Nanobody designs against a TfoX N-terminal domain-containing protein

The target was a TfoX N-terminal domain-containing protein from Bacteroidota: MTKAEEFFIQLTSEIPEVERGKMFGSLCMKTPNGKSAAMFWKDNIVVKLSKELSEEALSLEGTKLFEPMEGKPMKEWVQIPFKHKDKWKKFAIISVASVQILKKKVQGKKKK

The starting nanobody, numbered sequentially along its chain, was: EVQLVESGGGLVQAGGSLRLSCVASGISFISNAVAWYRQPPGNERDWVATILKGLPVYADSVKGRFTVSRDNAKNTLYLQMNSLEPEDTATYYCWDFKKRIWGQGTLVTVSS

A model of the two together, with the target as the first chain:
């Protein structure tokens, strides 16, 4: 277990309204609505941020849009390296606050 | 029919302090995820601080000078603003993440 992974796990225990889970086989912070607010990815945290906060985060060296498939960055999801661990808690809390209000997709033309 | 009501704004000299309050009208509750934003004259709303179940985070521009807190018994969100600067002049709004509602705003004017 890397120092970054230990820090992410500890951070998960410190933030209310989240539980440890998995997203793409990686550790994540799950809200009660089943959504992931943060994910641990290759010694980075990946969080969902509004446009303004994404711009702030992207100014940090080595921070980029999360790109799980080459050439296909995910909007609003920002990957922040462990060197900025002092910023991880702030962005994770903001992401949790935003994500916890999202509803699961129950609106579709599904007949189940 | 729920409204958030901010109060405590006014005119203050640079270096001074103000304490803003935000309370939900009627018998409604302020949610566990709430924030302060501000709108300087002629500009967009900027994020100031978020509190998630008592755990606060701040914009870099106000960190160390502003303190957000909540009193669940009084159903009230507070913003203590110290060492005010003319650049803090704005209408301050509270935002409830779960209810997706803004307050009416309270004007803070910081003179040089």
């Amino acid at each position: 277990m890397t120092k970054a992974e230990e820090f992410f796990i500890q951070l998960t225990s410190e933030i209310p309204e989240v539980e440890r889970g998995k997203m793409f086989g990686s550790l994540c912070m799950k809200t009660p609505n089943g959504k992931s607010a943060a994910m641990f990815w290759k010694d980075n945290i990946v969080v969902k941020l509004s446009k303004e906060l994404s711009e702030e985060a992207l100014s940090l060296e080595g921070t980029k849009l999360f790109e799980p498939m080459e050439g296909k960055p995910m909007k609003e999801w920002v990957q922040i390296p462990f060197k900025h661990k002092d910023k991880w808690k702030k962005f994770a809390i903001i992401s949790v606050a935003s994500v916890q209000i999202l509803k699961k997709k129950v609106q579709g033309k599904k007949k189940k | 029919e729920v409204q958030l009501v901010e109060s405590g704004g006014g005119l203050v000299q640079a270096g001074g302090s103000l304490r803003l309050s935000c309370v939900a009208s009627g018998i409604s509750f302020i949610s566990n995820a709430v924030a302060w934003y501000r709108q300087p004259p002629g500009n967009e709303r900027d994020w100031v601080a978020t509190i998630l179940k008592g755990l606060p985070v701040y914009a870099d521009s106000v960190k160390g000078r502003f303190t957000v807190s909540r009193d669940n018994a009084k159903n009230t969100l507070y913003l203590q603003m110290n060492s005010l600067e003319p650049e803090d002049t704005a209408t301050y709004y509270c935002w409830d993440f779960k209810k997706r509602i803004w307050g009416q705003g309270t004007l803070v004017t910081v003179s040089s």

All structures and binding outcomes described here were computed rather than measured.

The first design swapped three binder residues, Ala33Leu in CDR1, Leu55Phe in CDR2 and Arg100Ala in CDR3, and ranked far worse than the start. The original side chains had touched the target's Ala97, its Pro16, Lys89 and Ile93, and its Ile101, respectively. No reliable pose emerged, and the loss could not be pinned on one swap.

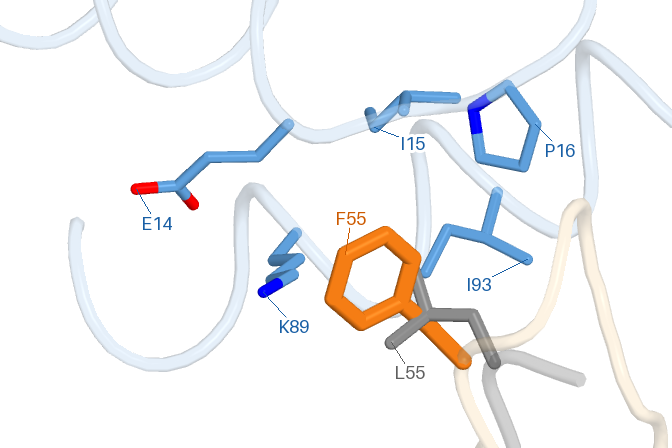
Leu55Phe overlaid on the earlier pose near target Pro16, Lys89 and Ile93, with the old side chain gray, the new one orange and target residues blue. These views use one predicted model apiece and draw its polar contacts as dashes; the description keeps to bonds found in a majority of the models.

Next, Ala33Leu came with Phe97Gln and Arg100Lys, and the predicted effect was strongly negative. The binder's Phe97, in CDR3, had rested on target Ala97 and Ser98. A polar glutamine may have suited that surface poorly, but the complex was too uncertain to tell.

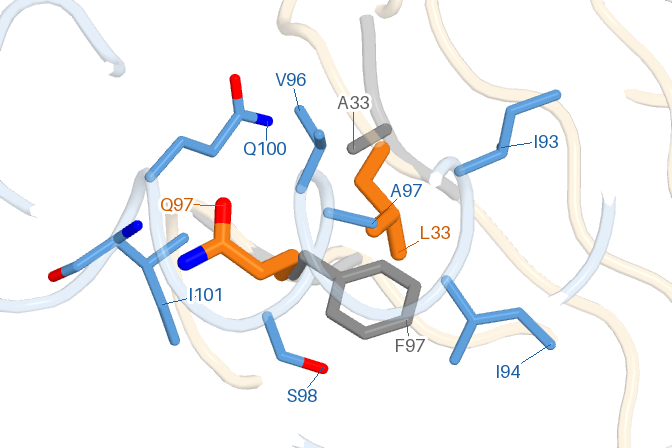
Phe97Gln and Ala33Leu overlaid on the earlier pose near target Ala97, Ser98 and Ile101.

With Ala33Phe alone, the modelled interaction got stronger. Where alanine had touched target Ala97, the ring reached Gln100 and Ile101, probably burying more nonpolar surface. The pose shifted too: binder Tyr37 replaced Trp47 against target Leu53, and binder Leu52 left target Pro16 and Ile93. This design became the template, the running best on which further swaps were made.

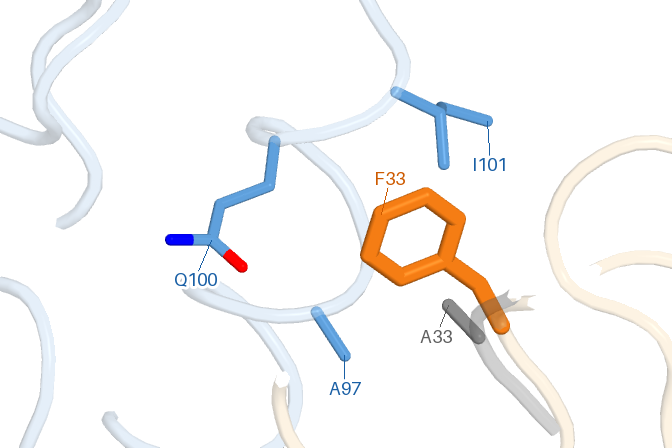
Ala33Phe near target Ala97, Gln100 and Ile101, with the old binder overlaid on the new pose.

Ser28Thr, Phe33Pro and Leu52Ile together ranked far worse than that template. Binder Ser28 had made no lasting contact, but the other swaps removed the ring beside target Gln100 and Ile101 and reshaped the CDR2 side chain lying on target Ala97. The model found no convincing pose.

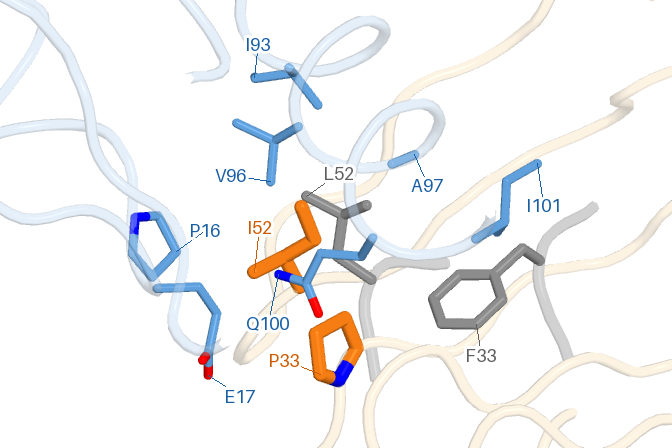
Leu52Ile and Phe33Pro near target Ala97, Gln100 and Ile101.

Thr50Met, in CDR2, made the modelled interaction much weaker. Threonine had only grazed target Ile93, whereas methionine lay against both Ile93 and Ala97. Elsewhere, a salt bridge from binder Arg100 to target Glu52 disappeared, though so did an unfavorable pairing of like charges. The longer side chain may have disturbed the surrounding fit.

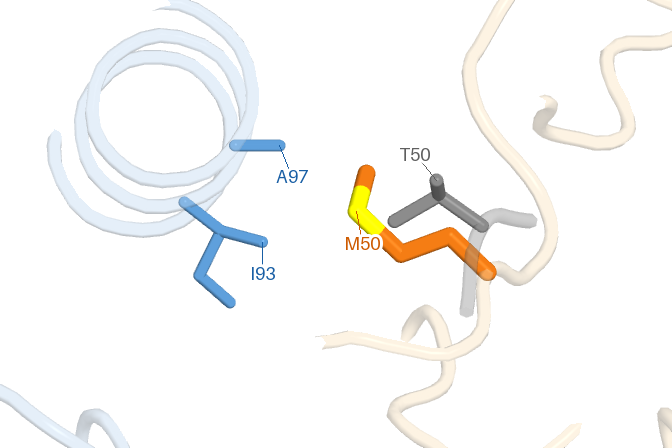
Thr50Met beside target Ile93 and Ala97.

Phe29Leu, combined with Phe33Pro and Leu52Ile, had a large negative predicted effect. Binder Phe29 had not consistently touched the target, and the new design could not be placed with confidence. Suspicion fell on the recurring pair, perhaps because proline restricts the backbone, although neither swap had been isolated.

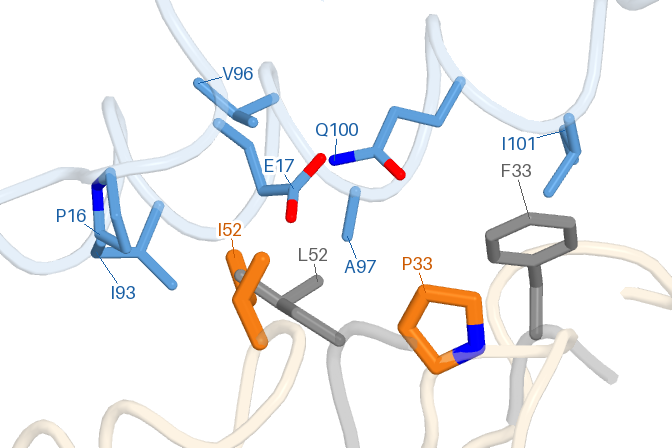
Leu52Ile and Phe33Pro with target Val96, Ala97 and Gln100.

The single CDR2 swap Val57Ala ranked far worse. Valine had sat against the target's Pro16 and Ile93, and alanine gave no dependable pose. The two lost methyl groups were probably needed to fill that hydrophobic spot.

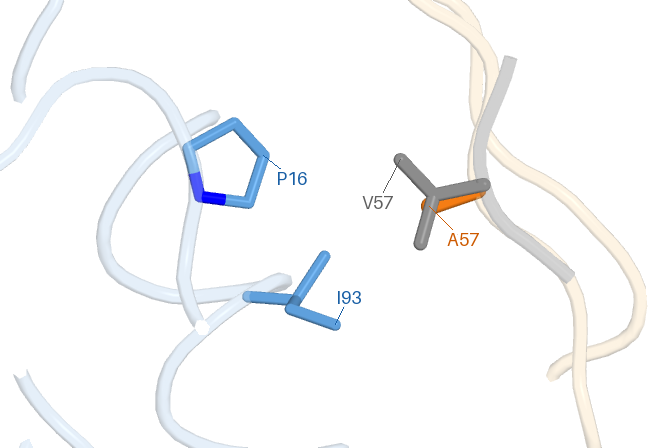
Val57Ala overlaid on the earlier pose near target Pro16 and Ile93.

After Val34Leu, in CDR1, the modelled interaction became much weaker. Valine had made no regular contact with the target, so contacts did not explain why the pose became uncertain. This position usually points into a nanobody's core, where leucine might have displaced the loop.

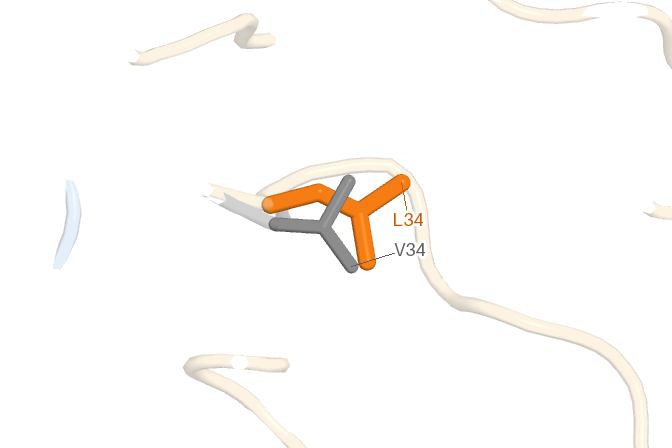
Val34Leu overlaid on the earlier pose, with no target residue close enough to draw.

For Phe33Trp, the predicted effect was strongly negative. Phenylalanine had fitted against target Gln100 and Ile101, but tryptophan yielded no trustworthy complex. Its double ring was plausibly too bulky for the space.

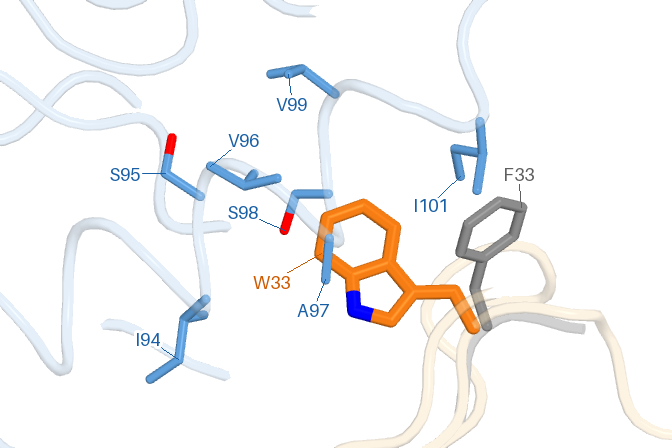
Phe33Trp overlaid on the earlier pose near target Val96, Ala97 and Ile101.

Leu55Met ranked about the same as the template. Methionine kept leucine's contact with target Pro16, while binder Leu52 and Lys53 picked up contacts with target Pro16 and Glu17, respectively. Either nonpolar side chain seemed adequate here, and the swap was not carried forward.

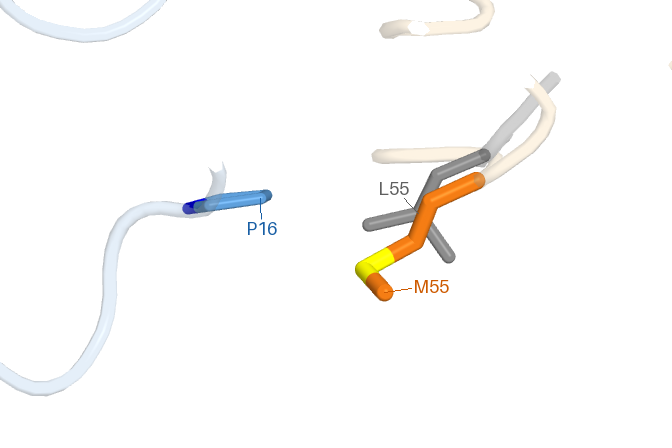
Leu55Met beside target Pro16.

A design with Ile30Arg, Phe33Pro and Leu52Ile ranked far worse. Binder Ile30, in CDR1, had no stable target contact to lose, and again no reliable pose appeared. The shared pair had now fared alike with three different companions, so little could be learned about the arginine.

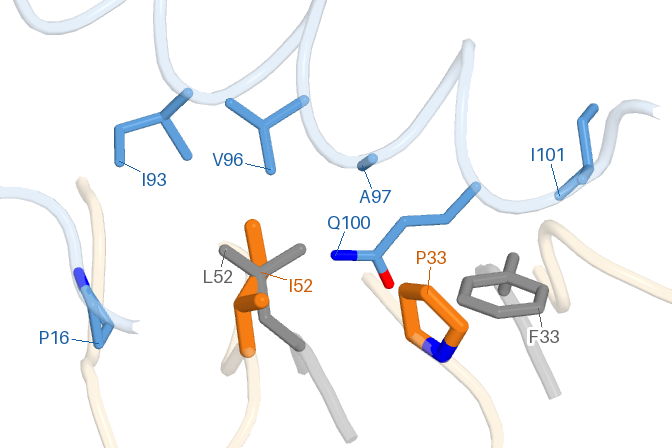
Leu52Ile and Phe33Pro near target Ile93, Ala97 and Ile101.

With Ile30Leu, Phe33Ala and Lys98Arg, the modelled interaction got much stronger. Binder position 30 still made no consistent contact, and the restored alanine traded target Gln100 and Ile101 for Ala97. In CDR3, arginine kept lysine's contact with target Ile101 and added a hydrogen bond to its backbone. Arginine's guanidinium group is well suited to bonding with backbone carbonyls, making this an attractive explanation, though the swaps were not separated. All three were carried into the new template.

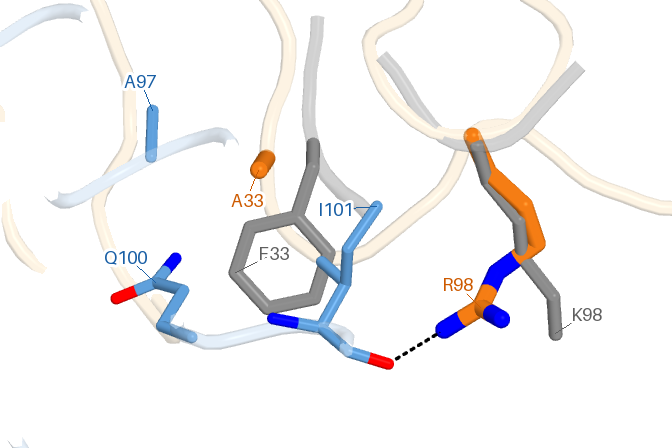
Phe33Ala and Lys98Arg near target Ala97, Gln100 and Ile101.

Phe97Val ranked far worse than this new template. The binder's ring had spanned target Leu53, Ile94, Ala97 and Ser98, and valine left the pose unresolved. Being hydrophobic was apparently not enough to cover so broad a patch.

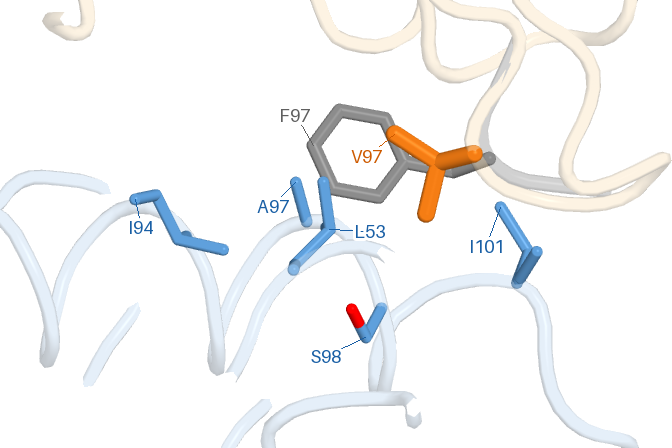
Phe97Val overlaid on the earlier pose near target Leu53, Ile94, Ala97 and Ser98.

The predicted effect of Ile51His, Phe97Met and Arg100Lys was also strongly negative. Binder Ile51 had only brushed target Gln100, but binder Arg100 had lain against target Glu52 and formed a salt bridge with Glu76. Lysine kept the charge and methionine the nonpolar character, yet no credible pose emerged, and the cause could not be narrowed to one swap.

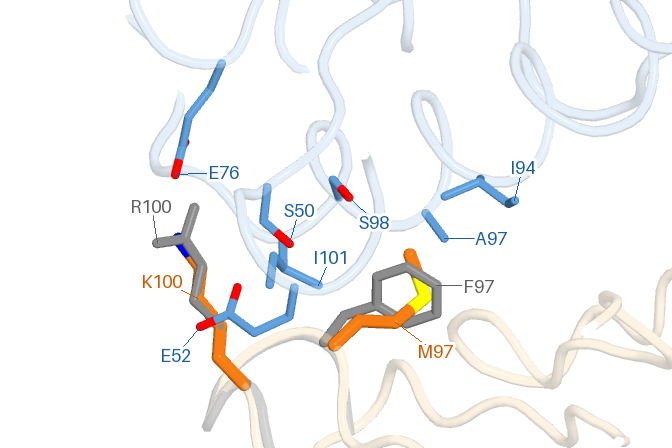
Phe97Met and Arg100Lys overlaid on the earlier pose near target Glu52, Glu76 and Ile94.

Leu55Arg, Phe97Tyr and Arg98Lys made the modelled interaction weaker. Binder Arg55 stayed on target Pro16 and added a salt bridge to Glu17, and tyrosine retained the contacts of phenylalanine. Lysine still touched target Ile101 but lost the backbone hydrogen bond. That fitted a useful role for binder Arg98, although the other swaps could also have carried a cost.

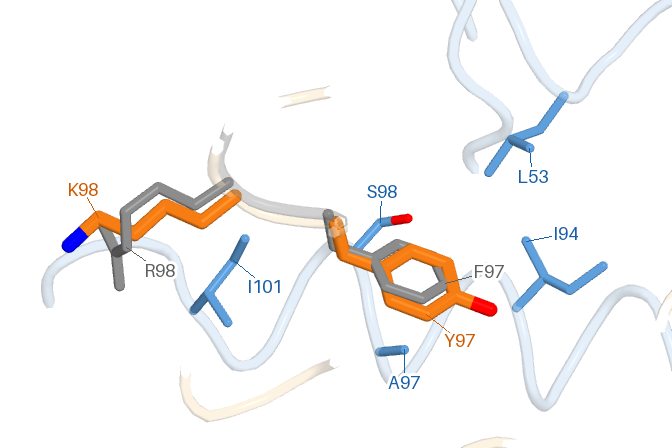
Phe97Tyr and Arg98Lys near target Leu53, Ile94 and Ile101.

Leu52Phe, Trp95Asp and Arg98His together ranked far worse. Binder Phe52 extended beyond target Val96 and Ala97 to Pro16, Glu17, Ile93 and Gln100. In CDR3, however, aspartate lost tryptophan's contacts with target Glu52 and Leu53, and histidine only skimmed target Ile101. The pose shifted, and the salt bridge from binder Asp46 to target Lys90 broke. The gains around CDR2 seemingly could not offset these losses.

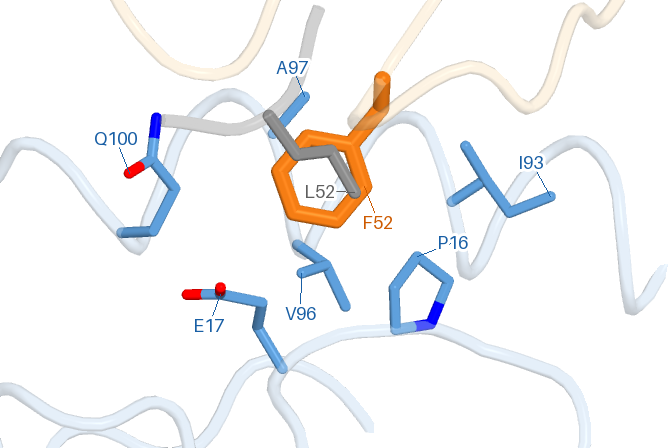
Leu52Phe among target Pro16, Glu17, Ile93, Val96, Ala97 and Gln100.

Phe97Ser had a large negative predicted effect. Without the ring that had covered target Leu53, Ile94, Ala97 and Ser98, the binder had no well-defined placement. Small, polar serine presumably left that mostly hydrophobic surface uncovered.

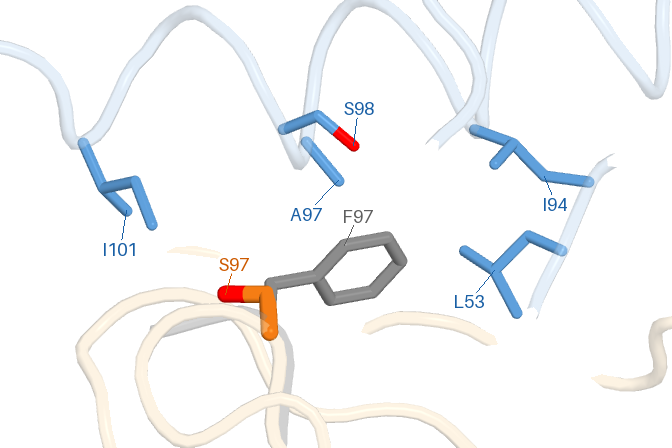
Phe97Ser overlaid on the earlier pose near target Leu53, Ile94, Ala97 and Ser98.

With Leu52Ile on its own, the modelled interaction got much weaker. Leucine had nestled against target Val96 and Ala97, whereas isoleucine gave no secure pose. The two are the same size, so branching nearer the backbone was the likely problem. This swap may also have hurt the earlier Phe33Pro designs, leaving proline's own effect unknown.

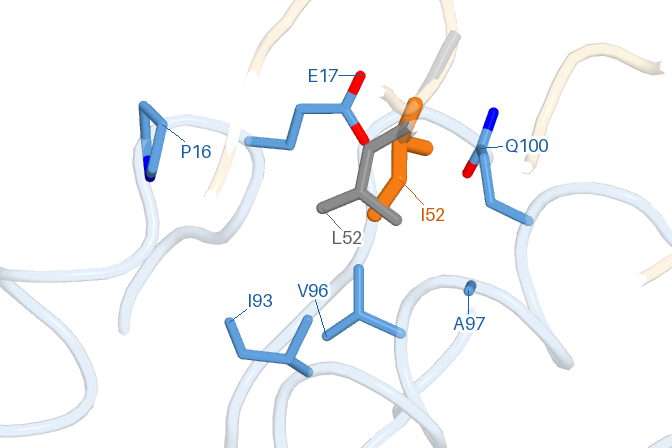
Leu52Ile near target Val96, Ala97 and Gln100.

Phe97Thr ranked worse. The binder adopted a different pose, in which threonine touched target Ala97 and Ser98 but no longer reached Leu53 or Ile94. This again suggested that the ring's reach mattered, though the contacts did not explain why threonine fared less badly than valine or serine.

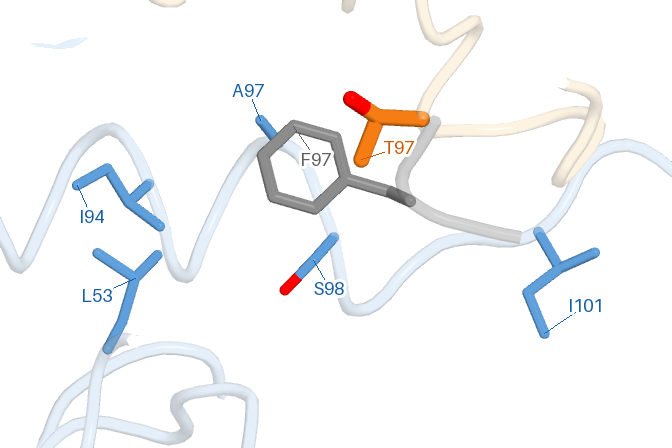
Phe97Thr near target Leu53, Ile94, Ala97 and Ser98.

The best design overall was the template made by Ile30Leu, Phe33Ala and Lys98Arg. It ranked far better than the start and had a confidently predicted interface. Since position 33 had returned to alanine, it differed from the start only by Ile30Leu and Lys98Arg.

Its sequence was: EVQLVESGGGLVQAGGSLRLSCVASGISFLSNAVAWYRQPPGNERDWVATILKGLPVYADSVKGRFTVSRDNAKNTLYLQMNSLEPEDTATYYCWDFRKRIWGQGTLVTVSS

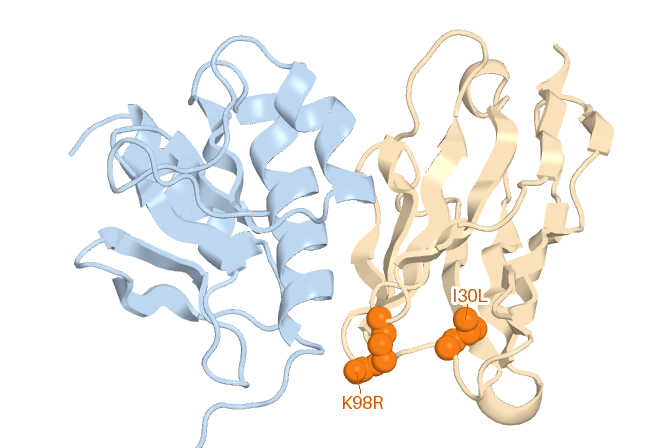
The whole final complex, with the target pale blue, the binder pale orange and side chains that differ from the start as orange spheres.

The predictions favored a binder that closely covered the target's helical surface at Leu53, Ile93, Ile94, Val96 and Ala97. On the binder, that meant a broad ring at 97, preferably phenylalanine, with leucine at 52, valine at 57 and a compact threonine at 50. Binder Tyr37, Trp47, Trp95 and Trp102 supplied further aromatic contacts, although none was tested alone. Binder position 55 accepted leucine or methionine against target Pro16, and position 33 accommodated alanine or phenylalanine, depending on the pose.

Around that patch, the best model had binder Arg98 hydrogen-bonded to the backbone of target Ile101, and salt bridges from binder Arg100 to target Glu76 and from binder Asp46 to target Lys90. The predictions argued against small side chains at binder position 97, alanine at 57, isoleucine at 52, and the bulkier Trp33, Leu34 and Met50. They favored a close fit, and added contacts did not by themselves make a design rank better.